Substitutions in a minibinder against a Marinobacter tetratricopeptide repeat protein

The target, a tetratricopeptide repeat protein from Marinobacter: MQTNPELAKSFAREGQLALEQGRKNAAVEAWQKAVELDPGNAVVVNNLALVMKDQHRFAEAAKLLEAGISGSPDVAELHYNLAVIAELYLLELDKALTHYNRYRALTEEDNKLVTGWIADLERRLQ

The starting minibinder, 76 residues long: DLRPVLEYMIKYAESNPFDKEDAYLTLEAILDRYFYANGYSEEESEANLERILDPVSEAETKEEAIAVLRKLLAEE

Folding the sequences together gives this model.
């Protein structure tokens, strides 16, 4: 009998293989099981959230990313994807600004695009 | 699929004073973020930006700009 960590890894691999084969619904089903068994796997959380975004399941993707951030608060890509979904699809601009700022802080590099996006949002939210 | 970004632009236009220059720059920035986040090529981004913003730039009022955006959304 596989342990929960081994089952989570098996579902994560299954999800990746399904996506590579163009089977998006199968990838989502496998990755949902992986996240249920291991909610702290930031890679699976991120991959699942991006497929949910492509399926227009924006609120579900955002909640998944928020849960993933609770388990892995220093993974910059989770903050970036949450900020994008919050701004462009959910129109939750305060949340987007929070997570764009966190993304910039975590990457430590001078990303002029993100800096410009933050400045634009700050101006509009004043 | 441009429907999400057109909806964002409409909500921006409904929620803000219509200063033509400021509105154009803000709508352009919204489109640029959307294109970047969705992997559009430079050529795709430029073509879509012109198709959307050229008619918006000709609007004289907030209501005209929103009508243009709603027409574009309906055509998606």
């Amino acid at each position: 009998m596989q342990t929960n960590p081994e089952l989570a890894k098996s579902f994560a691999r299954e999800g990746q293989l399904a996506l590579e084969q163009g089977r998006k619904n199968a990838a989502v089903e496998a990755w949902q099981k992986a996240v249920e068994l291991d909610p702290g796997n930031a890679v699976v959380v991120n991959n699942l959230a991006l497929v949910m975004k492509d399926q227009h399941r924006f609120a579900e993707a955002a909640k998944l990313l928020e849960a993933g951030i609770s388990g892995s608060p220093d993974v910059a890509e989770l903050h970036y994807n949450l900020a994008v979904i919050a701004e462009l699809y959910l129109l939750e601009l305060d949340k987007a600004l929070t997570h764009y700022n966190r993304y910039r802080a975590l990457t430590e590099e001078d990303n002029k695009l993100v800096t410009g996006w933050i400045a634009d949002l700050e101006r509009r939210l004043q | 699929d441009l429907r999400p970004v057109l909806e964002y632009m409409i909500k921006y236009a409904e929620s803000n004073p219509f200063d033509k220059e400021d509105a154009y720059l803000t709508l352009e920035a919204i489109l640029d973020r959307y294109f970047y986040a969705n992997g559009y090529s430079e050529e795709e981004s430029e073509a879509n930006l012109e198709r959307i913003l050229d008619p918006v730039s000709e609007a004289e009022t907030k209501e005209e700009a929103i009508a243009v955006l709603r027409k574009l959304l309906a055509e998606e």

The target's site is mostly helical. It offers nonpolar V84, L88, L93, L113 and L121, aromatic Y80, Y89, Y100 and W117, and charged K53, E87, D120 and R124, with H56 and L91 in loops. All structures and binding effects described here are computed, not measured. Each step alters the parent, meaning the best design so far, and a variant replaces it only if predicted to bind better.

Binder Y8, in helix 1, hydrogen-bonds to target E87 and R124 and rests against E87, L88, L91 and L93. What is the net effect of Y8->L on binding? A large predicted loss. No reliable bound arrangement emerges. Leucine is hydrophobic but has neither ring nor hydroxyl, so nonpolar character alone seems insufficient here.

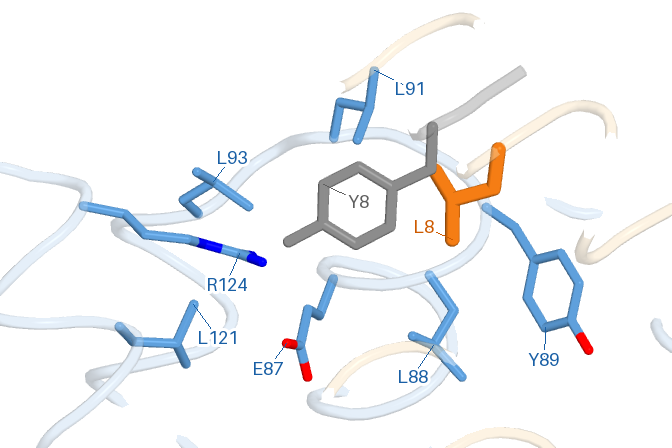
Y8->L, with the old side chain gray, the new one orange, and target residues including E87, L88 and R124 blue. Here and below, any dashes link polar atoms that lie close in one sampled model; some don't hold up in repeat predictions, and the text doesn't count them.

Binder T26, in helix 2, lies against target R124. Should the T26->S variant bind worse than the parent? Yes, it is predicted to bind worse. S26 makes no lasting contact with the target, which suggests that threonine's extra methyl group is what reaches the arginine.

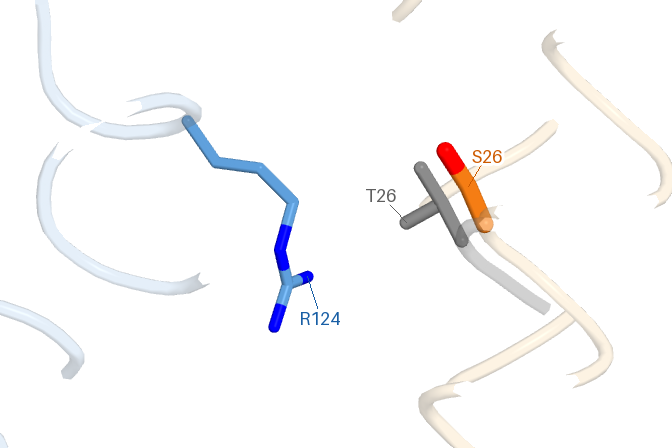
T26->S beside target R124.

Binder P4, in helix 1, touches target Y89, while binder Y34, in helix 2, touches L88 and Y89. With P4->T + Y34->F, does the binder become less sticky? Yes, far less sticky in the prediction. The modelled complex is uncertain. Either the proline ring or the tyrosine hydroxyl could matter, and this pair cannot separate them.

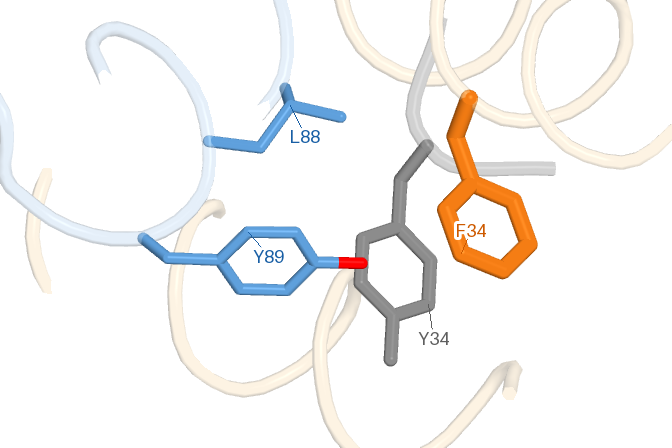
Y34->F beside target L88 and Y89.

Binder D1, in the loop that starts the chain, hydrogen-bonds to target H56. Would swapping in D1->L be an upgrade for binding? No, a predicted downgrade. L1 finds no steady partner, probably because a hydrocarbon side chain cannot take over a hydrogen bond to histidine.

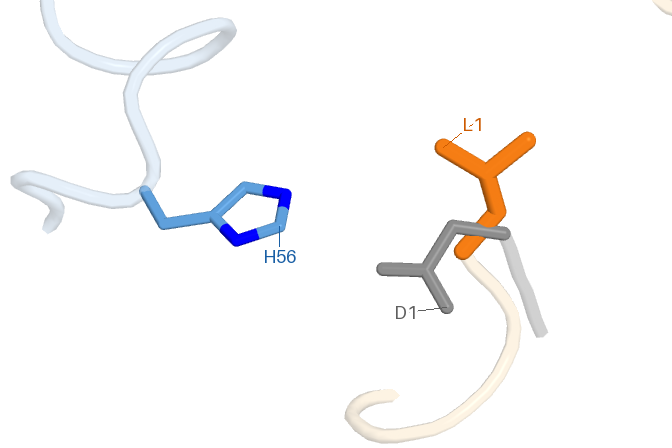
D1->L beside target H56.

In helix 2, binder T26 meets target R124, and binder Y36 lies against target L113 and W117. How does T26->S + Y36->F affect the bound state? It is predicted to be greatly destabilised. The binder cannot be placed with confidence. Since T26->S alone costs less, removing the hydroxyl at position 36 appears to add harm, at least in this combination.

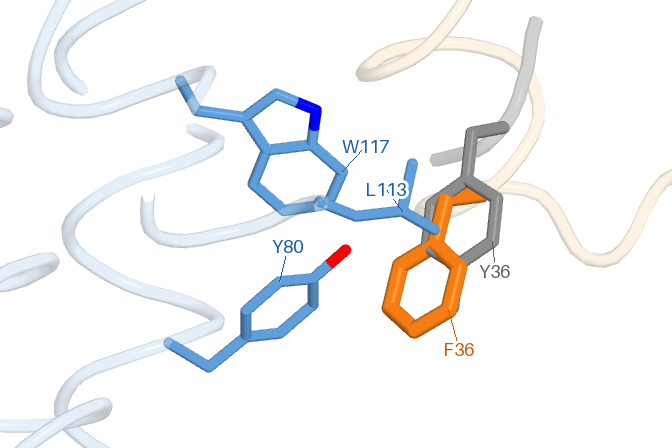
Y36->F among target Y80, L113 and W117.

Y36->H puts a smaller, more polar ring where the binder's tyrosine meets target L113 and W117. What is the net effect on binding? A predicted gain. H36 stays against W117, gives up L113 and forms a hydrogen bond to target Y80. Its ring nitrogens plausibly suit a spot offering both an aromatic surface and a hydroxyl. This variant becomes the parent.

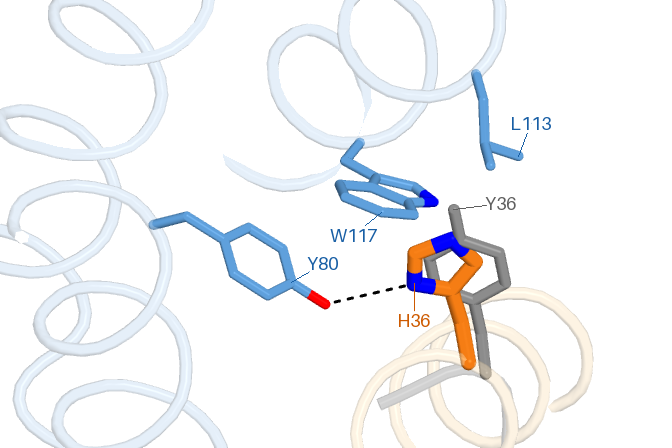
Y36->H among target Y80, L113 and W117.

In helix 2, binder D32 has no regular target partner, while binder Y34 touches target L88 and Y89. Should D32->M + Y34->W bind worse than the parent? Yes, far worse by prediction. M32 also stays unengaged. W34 keeps L88 and hydrogen-bonds to Y89, but the parent's contact between binder I30 and target R124 disappears. The larger ring may shift the helix, though neither substitution is tested alone.

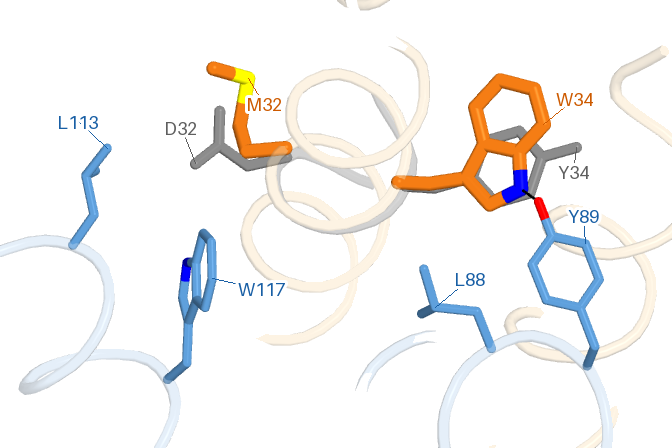
D32->M + Y34->W with target L88, Y89, L113 and W117.

Binder A29, in helix 2, only grazes target D120, and binder Y34 sits on target L88 and Y89. Would A29->D + Y34->D make the binder less sticky? Yes, it is expected to be much less sticky. No dependable complex is found. One new carboxylate may repel D120, and the other may be poorly tolerated on a largely nonpolar patch.

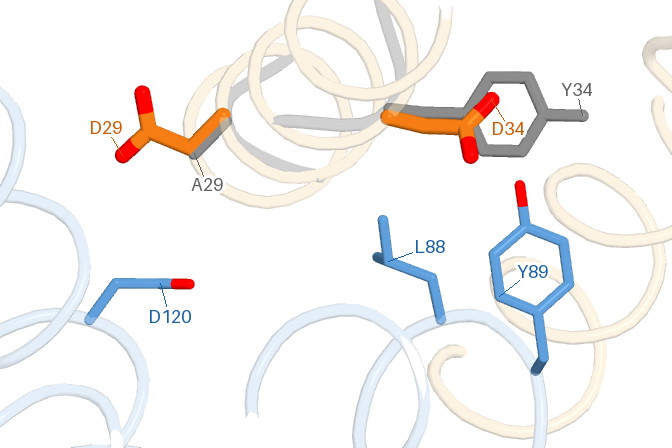
A29->D + Y34->D laid onto the parent's pose, with target L88, Y89 and D120.

Suppose Y8->T replaces the binder tyrosine that links target E87 and R124 and covers L88, L91 and L93. Is that an upgrade? No, the computed result is a downgrade. T8 hydrogen-bonds to the L88 backbone and touches L88 and L91, and binder P4 gains target H56. However, binder Y12 leaves R124, and binder N38 loses its hydrogen bond to target Y89. Threonine seems too short to replace the tyrosine fully.

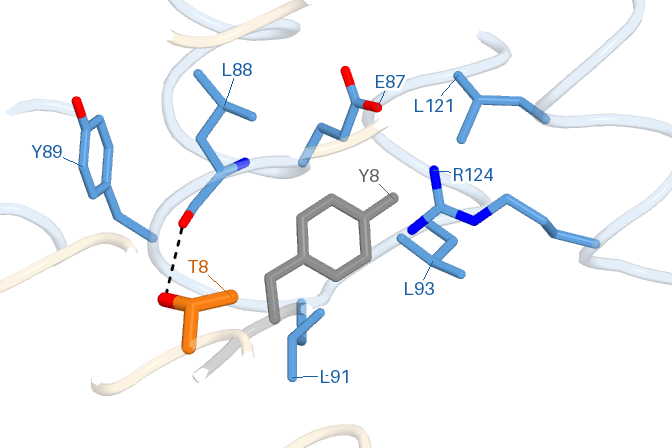
Y8->T near target E87, L88, L91 and R124.

In the parent carrying H36, binder T26 still leans on target R124. What does T26->S do to the bound state here? The modelled bound state is destabilised. S26 merely brushes target D120. The same result in two backgrounds supports a packing role for the methyl group.

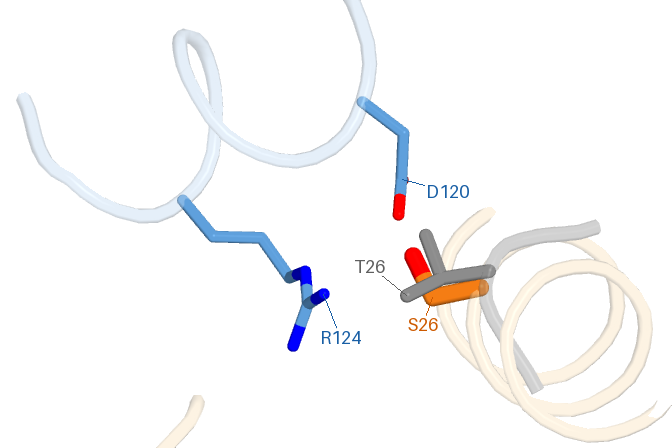
T26->S with target D120 and R124.

Binder K11, in helix 1, touches target L91, and binder I30, in helix 2, touches target R124. What is the net effect of K11->V + I30->E? A large loss in predicted binding. There is no trustworthy structure to inspect. Glutamate might pair with R124, but it also brings negative charge near target E87 and D120, while valine may fall short of L91. Either could be responsible.

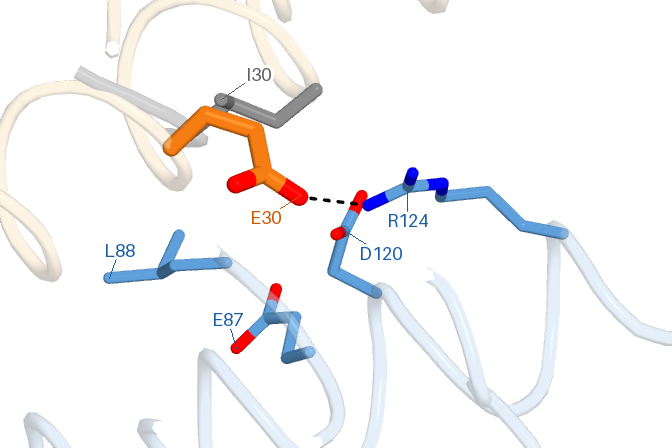
I30->E among target E87, L88, D120 and R124.

Binder H36 hydrogen-bonds to target Y80 and touches W117, whereas binder E46, in helix 3, makes no stable target contact. Should H36->Y + E46->D bind worse than the parent? Yes, weaker binding is predicted. Y36 returns to L113 and W117 without the Y80 bond, D46 remains unengaged, and binder I30 loses target R124. Given the earlier result for Y36->H, the reversal is the likelier cause.

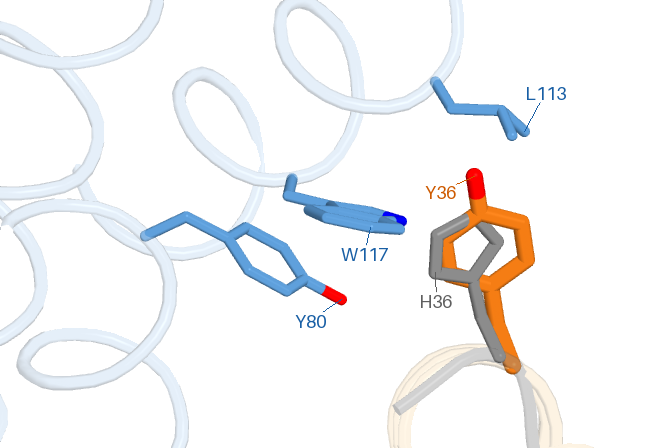
H36->Y among target Y80, L113 and W117.

In this parent, binder D1 only skims target H56, while binder I30 rests on target R124. With D1->S + I30->V, does the binder become less sticky? Yes, far less so in the model. S1 holds no contact, V30 scarcely reaches target L88 and R124, and binder Y8 loses its hydrogen bond to target E87. Trimming position 30 may loosen the neighbouring interactions, although D1->S could contribute.

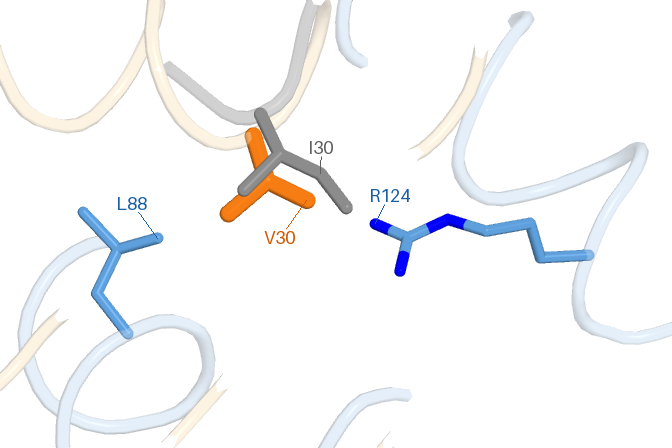
I30->V beside target L88 and R124.

Suppose I30->A alone cuts the binder side chain lying on target R124 down to a methyl group. Would that be an upgrade? No, a severe predicted downgrade. The binder has no convincing placement. This substitution isolates position 30 and suggests that isoleucine's bulk supports the interface.

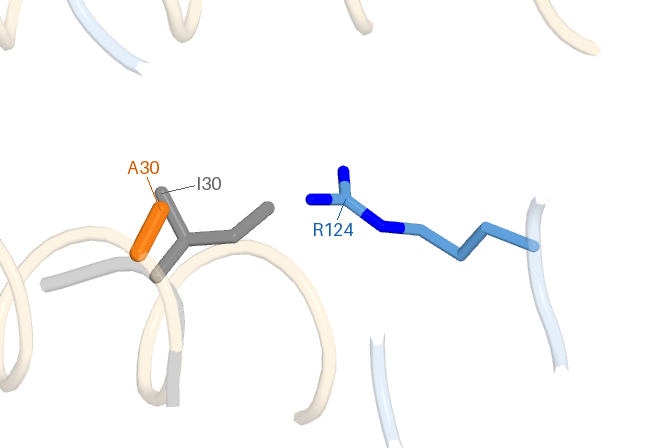
I30->A beside target R124.

Binder Y8 bonds to target E87 and R124 amid the target's leucines, and binder I30 also meets R124. How does Y8->E + I30->L affect the bound state? It is strongly destabilised in the prediction. The binding geometry is unresolved. Glutamate would put a negative charge near E87, and leucine branches differently from isoleucine, but their separate costs are unknown.

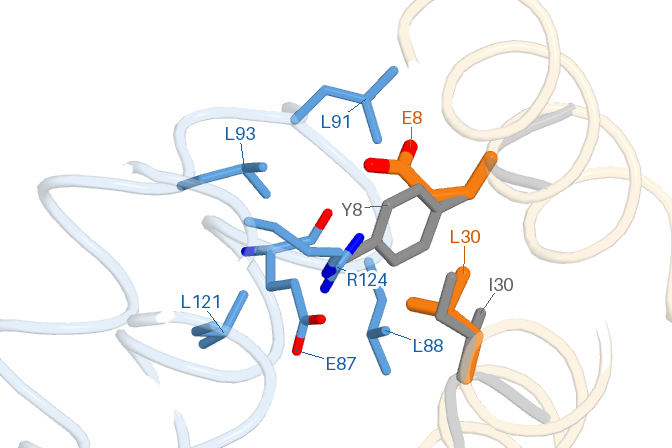
Y8->E + I30->L laid onto the parent's pose, with target E87, L88, L91, L93 and R124.

Binder R33, in helix 2, forms salt bridges with target E87 and D120 and lies against E87 and W117, close to the like-charged R124. Binder H36 engages target Y80 and W117. What is the net effect of R33->Y + H36->M? A large computed loss in binding. No well-defined complex results. Tyrosine cannot make the salt bridges and methionine is a poor hydrogen-bond partner, so both may contribute.

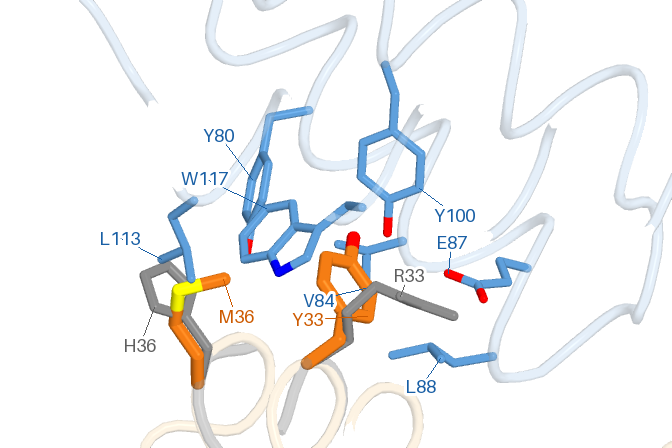
R33->Y + H36->M laid onto the parent's pose, with target Y80, E87 and W117.

H36->I puts a branched hydrocarbon in place of the binder ring that bonds to target Y80 and touches W117. Should this variant bind worse than the parent? Yes, it is expected to bind far worse. I36 contacts target L113 and W117, but the Y80 bond is gone and binder I30 loses target R124. Hydrophobic contact alone apparently cannot replace a compact polar ring.

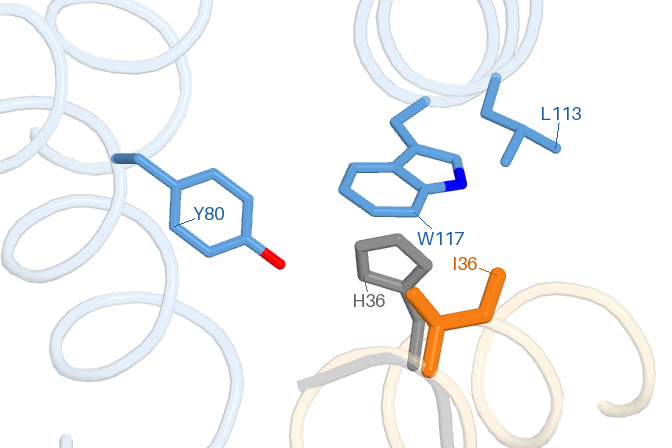
H36->I among target Y80, L113 and W117.

In helix 2, binder D22 has no persistent target contact, and binder A37 touches target V84. With D22->E + A37->V, does the binder become less sticky? No, it is predicted to become stickier. V37 reaches target V84, L88 and W117, binder H36 gains target L113, and E22 stays unengaged. Fuller packing by valine is the likely reason, though it is not tested alone. Both substitutions pass into the new parent.

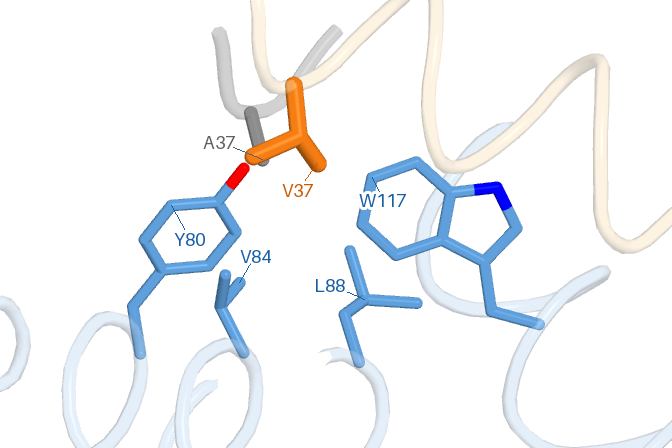
A37->V among target Y80, V84, L88 and W117.

Binder Y8 still bonds to target E87 and R124 and covers L88, L91 and L93, while its helix 1 neighbour M9 has no steady target partner. Would Y8->T + M9->L be an upgrade? No, a modelled downgrade. T8 again bonds to the L88 backbone and touches L88 and L91, and L9 remains unengaged. Binder P4 gains target H56 and F58, and binder R33 gains L88, but binder Y12 loses R124. These additions apparently do not repay the loss of the tyrosine.

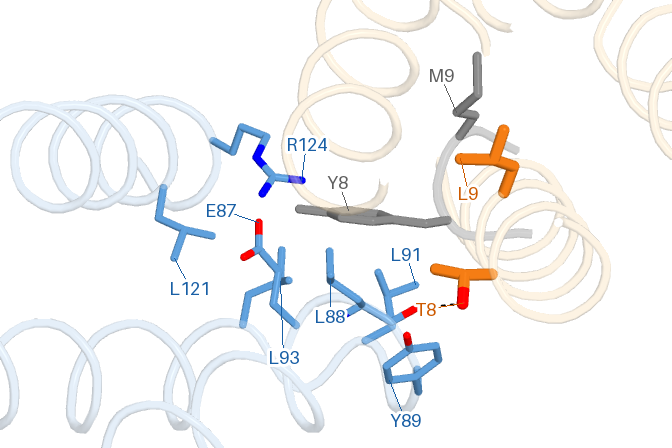
Y8->T + M9->L near target E87, L88, L91 and R124.

The best design overall carries D22->E + Y36->H + A37->V. It is predicted to bind far better than the start, and its interface is modelled with confidence.

Its sequence: DLRPVLEYMIKYAESNPFDKEEAYLTLEAILDRYFHVNGYSEEESEANLERILDPVSEAETKEEAIAVLRKLLAEE

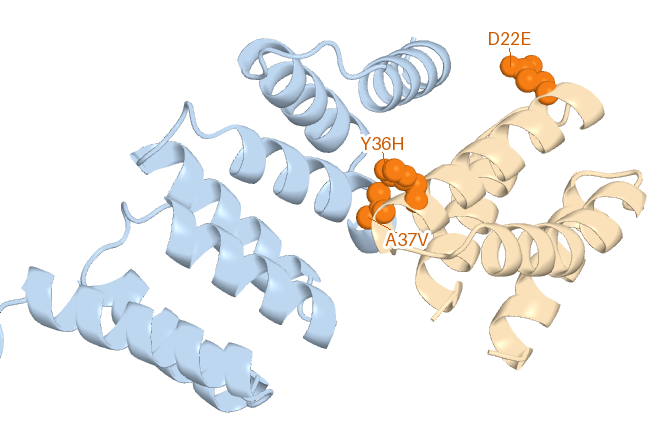
The final complex, with the target pale blue, the binder pale orange, and side chains that differ from the start as orange spheres.

On binder helix 1, the predictions favor tyrosine at position 8, where it combines packing on target L88, L91 and L93 with hydrogen bonds to E87 and R124. Binder P4, K11 and Y12 flank it, touching target Y89, L91 and R124 respectively.

On helix 2, they favor threonine at 26 and isoleucine at 30 against target R124, and histidine at 36. In the final model H36 lies against target L113 and W117 without its earlier Y80 bond, so that bond may not be the whole explanation. With evidence only from paired substitutions, they also favor arginine at 33 between target E87 and D120, tyrosine at 34 on L88 and Y89, and valine at 37 among V84, L88 and W117. Binder N38, never varied, hydrogen-bonds to target Y89.

The predictions argue against removing the ring at binder position 8, shortening 26 or 30, and making 36 purely hydrophobic. More tentatively, they discourage new acidic side chains near the target's E87 and D120 or over its leucines.